The target is a response regulator from Nitratireductor, possibly just one domain of it.

Target sequence: MKQKLLDGLQIMLVEEEALIAMDMEQLCYDNGAARVVTFGTLSSAAAHAATASVDAAILDIRLQGQWATELGHTLAARQVPFIFATSYTDAEPIFTEFPGAIIVPKPYSDTELMQALVQATRTVRSRESS

Starting nanobody, numbered sequentially like the target: QVQLQESGGGLVQAGDSLRLSCAASGRTSSIRSVGWFRQAPGKEREFVAGISWRGTITHYADFVKGRFTISRDNVKNTVYLQMNSLKPEDTAVYYCAARAYLDRDDPSGVKDYWGQGTQVTVSS

Modelled complex:
Amino acid sequence: MKQKLLDGLQIMLVEEEALIAMDMEQLCYDNGAARVVTFGTLSSAAAHAATASVDAAILDIRLQGQWATELGHTLAARQVPFIFATSYTDAEPIFTEFPGAIIVPKPYSDTELMQALVQATRTVRSRESS
Amino acid sequence: QVQLQESGGGLVQAGDSLRLSCAASGRTSSIRSVGWFRQAPGKEREFVAGISWRGTITHYADFVKGRFTISRDNVKNTVYLQMNSLKPEDTAVYYCAARAYLDRDDPSGVKDYWGQGTQVTVSS
Repeated sequence: MKQKLLDGLQIMLVEEEALIAMDMEQLCYDNGAARVVTFGTLSSAAAHAATASVDAAILDIRLQGQWATELGHTLAARQVPFIFATSYTDAEPIFTEFPGAIIVPKPYSDTELMQALVQATRTVRSRESS
Repeated sequence: QVQLQESGGGLVQAGDSLRLSCAASGRTSSIRSVGWFRQAPGKEREFVAGISWRGTITHYADFVKGRFTISRDNVKNTVYLQMNSLKPEDTAVYYCAARAYLDRDDPSGVKDYWGQGTQVTVSS
């Protein structure tokens, strides 16, 4: 019996466009997520990221003109795996602050997004286990 | 291609209820999610409520505060917004929007489709 890609995981989504966020949420549940929590603002996401149990996250890198740099650092400090799913892929120096971060450019397929998220969880788990 | 037609708007009194309908036609199997947005005179369009096409996920704007319920009829390919306890502040043109997948193998193949809007006017 095959396990689903996100079986039992708690997923955090940060996306300001409500319909896009709902697409991502449905995709995570289709892949076995136990809970998905969605934020359309950096301030509400940051509060959650600081204390709550999060197994993996999907972030846009910019919401309402603000960069998600601090949120990314908060998640990294807690060793929460995350990916960027964003339209800002080619000219942004912010990606140098997160070397090795997986970036999924919009538009993406369902498979691309899920494979990227799973790869991020595997990378963090490998460092913790070794 | 997806086409959306809203209906059910009108003039009502504060405290009344209305049900808006968004009938989807065309390639409805490509729809991923549907949402209701509204725009009052002089204001920017704002999200009201959304539902995944499978009907298992719903989201509501904070100002809804439990007064509105979004639902879907799979047989009719229609999404409803039940609006209860209406206030004058709810007066707006209500728009239905759908995100649809045109081609799964083409990353540029996701598009938003919008209806023409239906007027809701709530008098005190």

Every structure and outcome here is a computed prediction, and none has been confirmed by experiment.

The first step is S108->Y in the binder's CDR3, where the serine rests against target P107. Under this swap, the predicted affinity moves upward, and the variant becomes the current lead. The tyrosine keeps that contact, extends across target Y108, S109 and E112, and hydrogen-bonds to E112. A large ring with a polar tip likely suits this partly polar patch, most of which serine cannot reach.

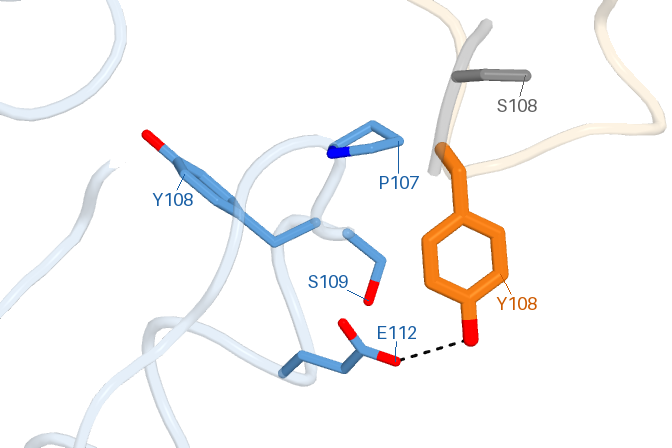
S108->Y by target P107, Y108, S109 and E112, with the earlier binder laid onto the new pose, the old side chain gray, the new one orange and target residues blue. Only one of the repeated predictions is pictured each time, with dashes for its possible hydrogen bonds; a bond that most other predictions lack is treated as absent in the text.

Next, G35->S changes a CDR1 glycine that just grazes target L19. The variant, modelled in complex with the target, is seemingly a far weaker binder and is dropped. It has no reliable pose, so its contacts are unknown, but there may be no room for a side chain beside L19.

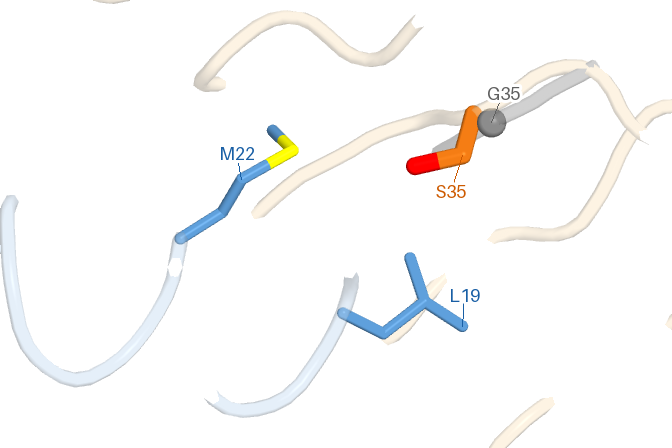
G35->S near target L19 and M22.

I57->L alters a CDR2 residue lying against target E25, Q26 and Y29. The swap probably makes no real difference to predicted binding, and I57 stays. Leucine covers the same residues, which suggests that this face of the helix accepts either branching pattern in a nonpolar side chain of this size.

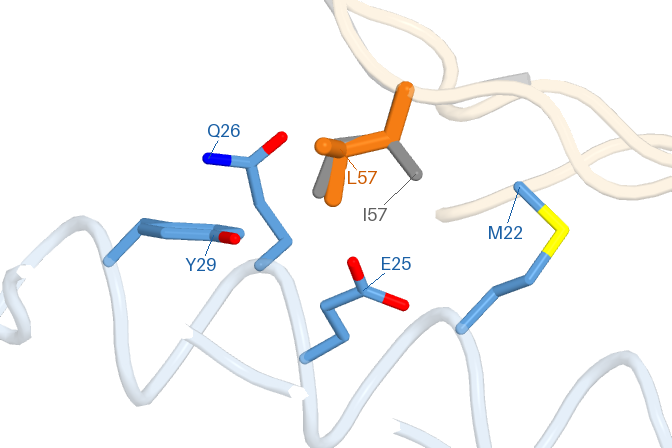
I57->L with target M22, E25, Q26 and Y29.

In CDR2, R54->K replaces an arginine that leans on target Q26 and forms a salt bridge with target D30. Under this swap, the computed affinity hardly moves, so the lead keeps R54. Lysine preserves the charge and the salt bridge, and the lost contact with Q26 appears to matter little.

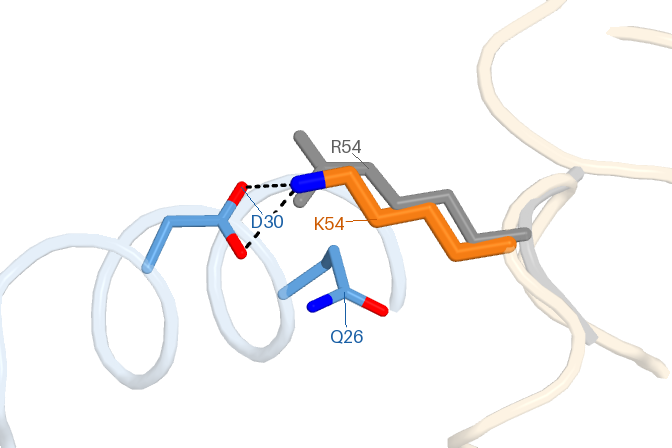
R54->K beside target Q26 and D30.

S52->A removes a CDR2 hydroxyl that hydrogen-bonds to target Q26. The modelled variant is seemingly no different as a binder and is not adopted. Alanine only brushes target M22 and Q26, and binder T56 also loses its hydrogen bond to Q26. These bonds may contribute little, as is common when water can bond just as well.

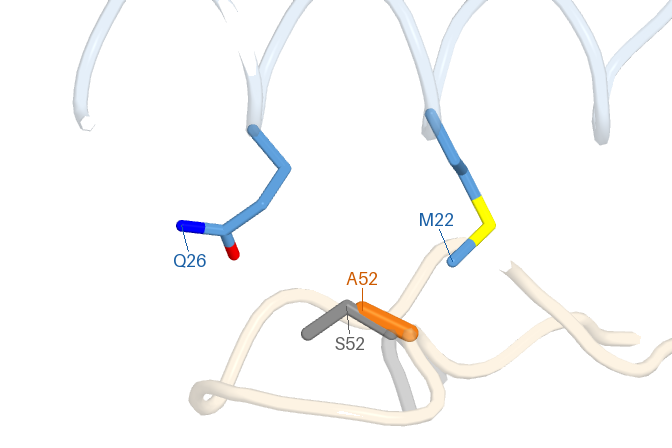
S52->A next to target M22 and Q26.

G35->Y returns to the CDR1 glycine at the edge of target L19. The swap is predicted to impair binding severely, and the glycine stays. No dependable pose emerges. With both a small and a large side chain faring badly, the likely explanation is a lack of space, or a fold that relies on glycine here.

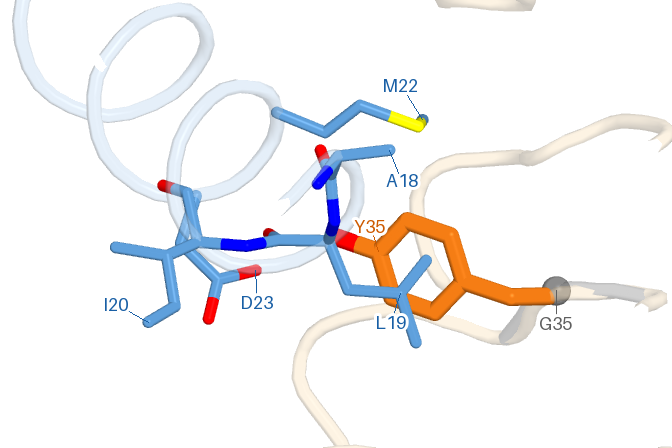
G35->Y, laid onto the earlier design's pose, with target A18, L19, I20, M22 and D23.

The next step is R32->V + S33->D + I57->R. In CDR1, R32 forms salt bridges with target D23 and D110, and S33 hydrogen-bonds to D23, while I57 in CDR2 covers target E25, Q26 and Y29. Under these swaps, the predicted affinity moves sharply downward, and none is kept. The complex cannot be modelled with confidence. An aspartate facing D23 could be repelled, but no single swap can be blamed.

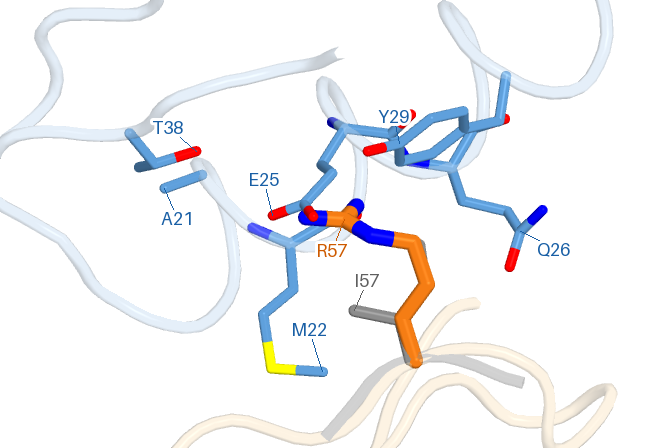
I57->R, laid onto the earlier design's pose, with target M22, E25, Q26 and Y29.

A97->F enlarges a residue at the base of CDR3 that makes slight contact with target L19. The variant, as modelled, is seemingly a much weaker binder and is set aside. Phenylalanine does press against L19, and binder P107 gains contact with target P107 and Y108, but binder R32 and S33 lose their hold on D23. The ring may act as a wedge that shifts CDR1 off the helix.

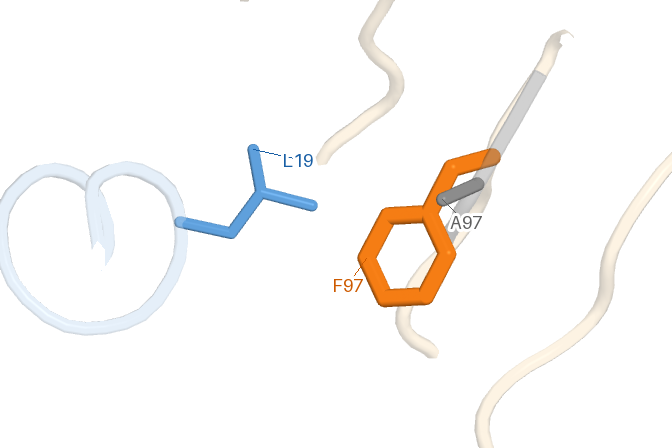
A97->F beside target L19.

S52->I revisits the CDR2 serine that hydrogen-bonds to target Q26. This swap probably improves binding, according to the prediction, and gives the new lead. Isoleucine fits against target M22 and Q26. The binder gives up T56's hydrogen bond to Q26, R54's salt bridge with D30 and P107's contact with S109. Nonpolar bulk against the methionine, which alanine is too small to supply, likely outweighs these losses.

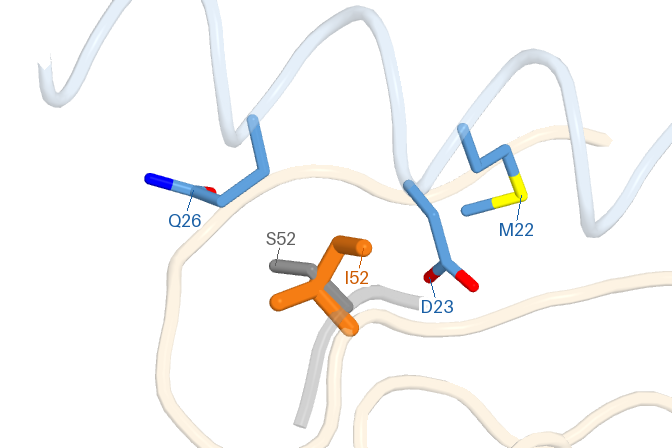
S52->I with target M22, D23 and Q26.

R32->Q changes only the CDR1 arginine that pairs with target D23 and D110. Under this swap, the expected affinity falls steeply, so R32 remains. Glutamine cannot form salt bridges, but with no trustworthy pose it is unclear whether the missing charge or the glutamine itself is responsible.

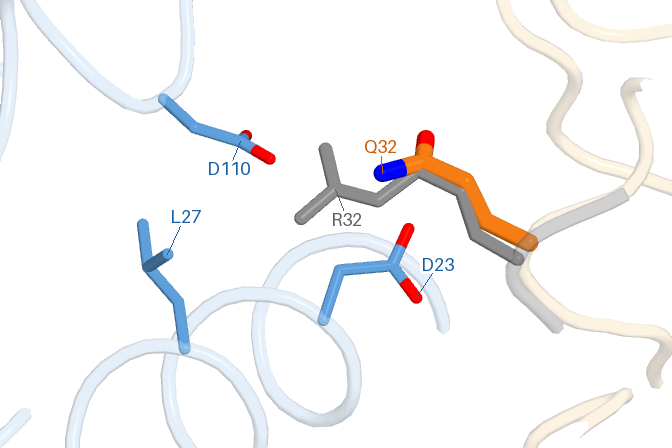
R32->Q near target D23, L27 and D110.

D105->S affects a CDR3 residue with no lasting contact to the target. The modelled variant is seemingly about as strong a binder, and the lead is unchanged. Serine also stays clear of the target. Binder P107 picks up target S109 and binder Y108 picks up target P107, apparently to little effect.

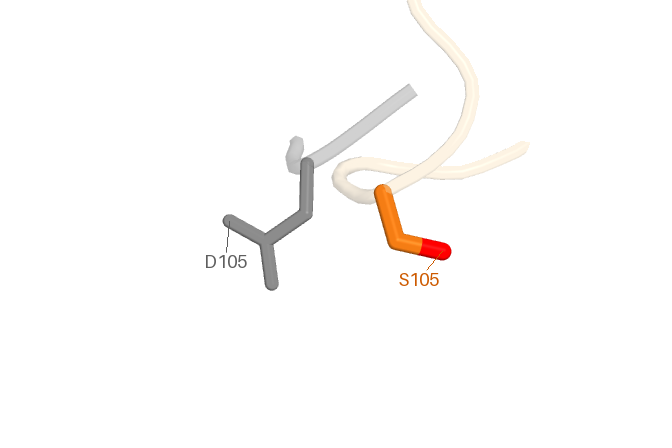
D105->S, with no target residue close enough to draw.

T56->P changes a CDR2 threonine that, in the current lead, no longer touches the target consistently. The swap probably leaves predicted binding about where it is, and it is not carried forward. Proline only skims target Q26, so the position appears peripheral and the loop seems to tolerate a stiffer backbone.

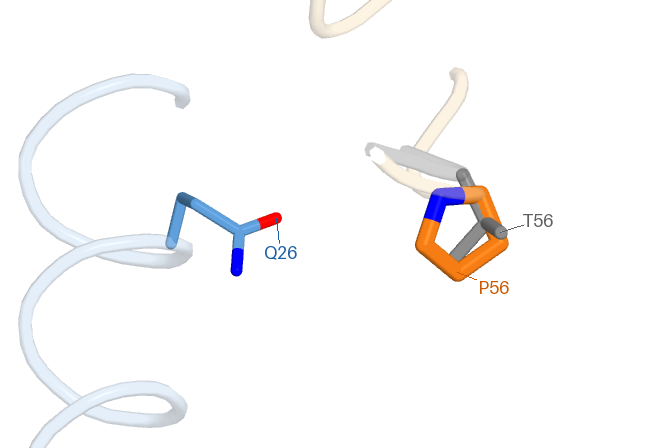
T56->P near target Q26.

I51->K + I57->N + Y108->W spans the binder's CDR2 and CDR3. I51 lightly touches target M22, I57 lies on target E25, Q26 and Y29, and binder Y108 meets target Y108, S109 and E112. Under this combination, the predicted affinity moves far downward, and all three are discarded. Lysine still only grazes M22, asparagine loses Y29 and sits loosely by M22, E25 and Q26, and tryptophan makes just glancing contact with the target's P107–S109 loop. Looser packing at both patches is a plausible cause, though the swaps cannot be separated.

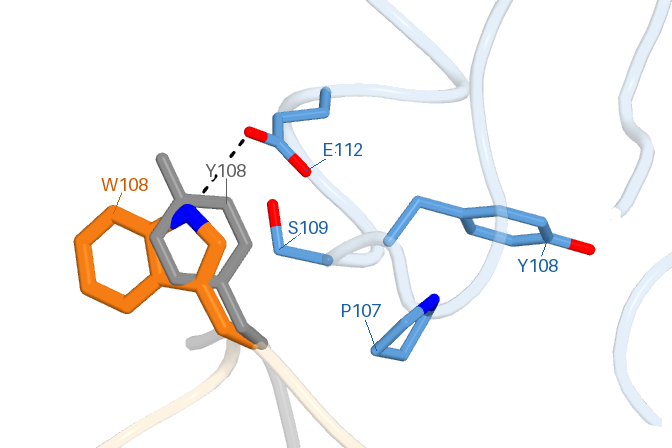
Y108->W with target P107, Y108, S109 and E112.

R32->G removes the CDR1 side chain that bridges to target D23 and D110. The variant, modelled with the target, is seemingly no different as a binder, and the lead keeps R32. Glycine scarcely reaches D23, but binder S33 gains a hydrogen bond to the backbone of target L19 and bonds to D23 through its own backbone. Binder Y101 moves its hydrogen bond from D110 to D23, while binder Y108 slips off target Y108 and S109. The arginine is therefore not essential in the model. Glycine may allow a compensating rearrangement that glutamine does not.

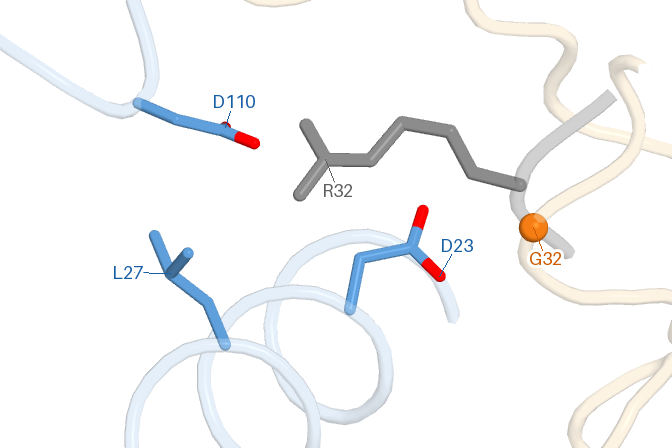
R32->G near target D23, L27 and D110.

S30->G + L102->A + D105->S shrinks one residue in CDR1 and two in CDR3, none in steady contact with the target. Together they probably improve predicted binding, and all three enter the lead. The new residues also stay off the target. Binder P107 regains target S109, while binder R32 loses its salt bridge with D23 and binder Y101 its hydrogen bond to D110. These contacts do not explain the gain. D105->S alone changes little, so the other swaps, or the combination, may act through loop shape.

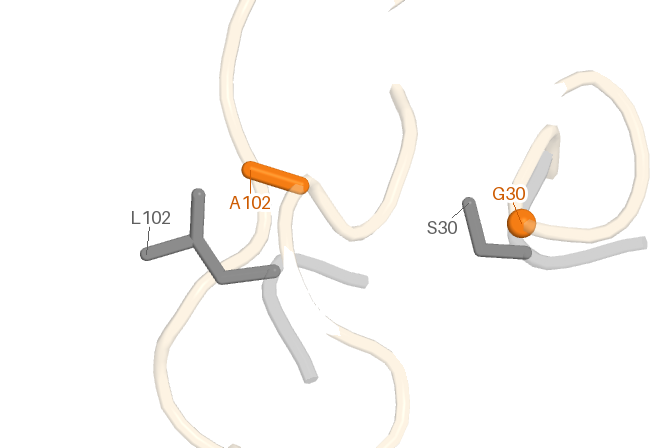
S30->G + L102->A, with no target residue close enough to draw.

H59->Y replaces a CDR2 histidine that rests on target M22 and hydrogen-bonds to target E25. Under this swap, the computed affinity moves downward, and H59 stays. Tyrosine touches both residues but makes no hydrogen bond, and binder I57 comes away from E25, Q26 and Y29. Binder R32 regains its salt bridge with D23 and binder F47 reaches M22, apparently without making up the loss. The larger ring likely disturbs how CDR2 sits on the helix.

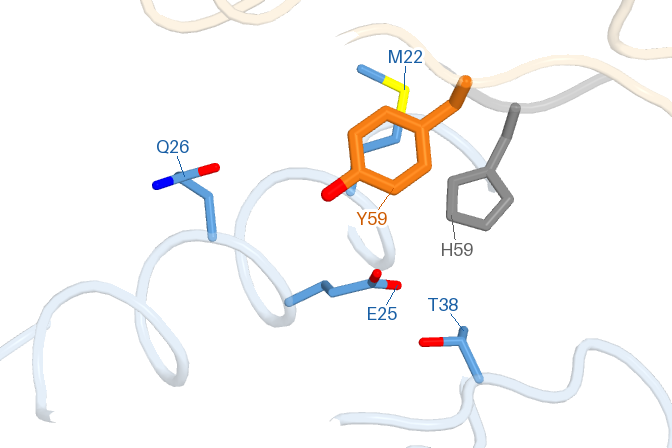
H59->Y with target M22, E25, Q26 and T38.

The best design overall carries S30->G + S52->I + L102->A + D105->S + S108->Y. It is predicted to bind far better than the starting nanobody, and its interface is modelled with confidence.

Final sequence: QVQLQESGGGLVQAGDSLRLSCAASGRTSGIRSVGWFRQAPGKEREFVAGIIWRGTITHYADFVKGRFTISRDNVKNTVYLQMNSLKPEDTAVYYCAARAYADRSDPYGVKDYWGQGTQVTVSS

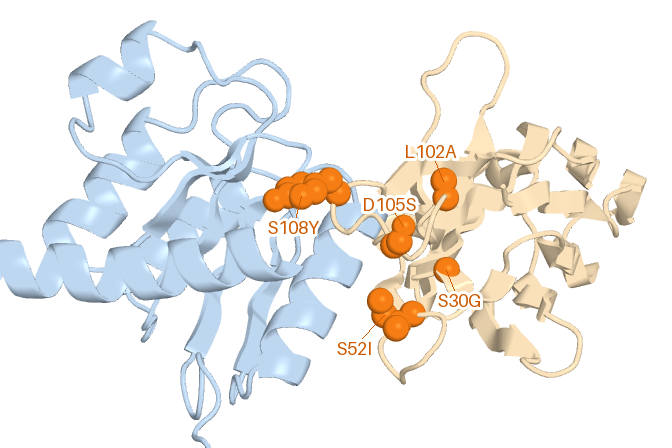
The whole final complex, with the target pale blue, the binder pale orange and side chains that differ from the start as orange spheres.

The predictions favor a binder that covers the target's helix from A18 to Y29 and also reaches the patch from P107 to E112. On the helix, they prefer nonpolar bulk at binder position 52 against M22 and Q26, isoleucine or leucine at 57 against E25, Q26 and Y29, and histidine over tyrosine at 59 beside M22 and E25. At the second patch, they favor tyrosine at binder position 108, which offers both a broad ring and a hydrogen bond to E112.

The target's acidic residues are met by positive charges and hydrogen-bond donors, with binder S33 and R99 at D23 and binder R32 at D110, although glycine can stand in at 32. Framework F37 and F47 cover target L19 and A18, but like R99 they are never varied. Binder positions 54, 56 and 105 tolerate the single swaps tried. The predictions argue against side chains at 35 and a bulky ring at 97, both close to target L19, and against glutamine at 32.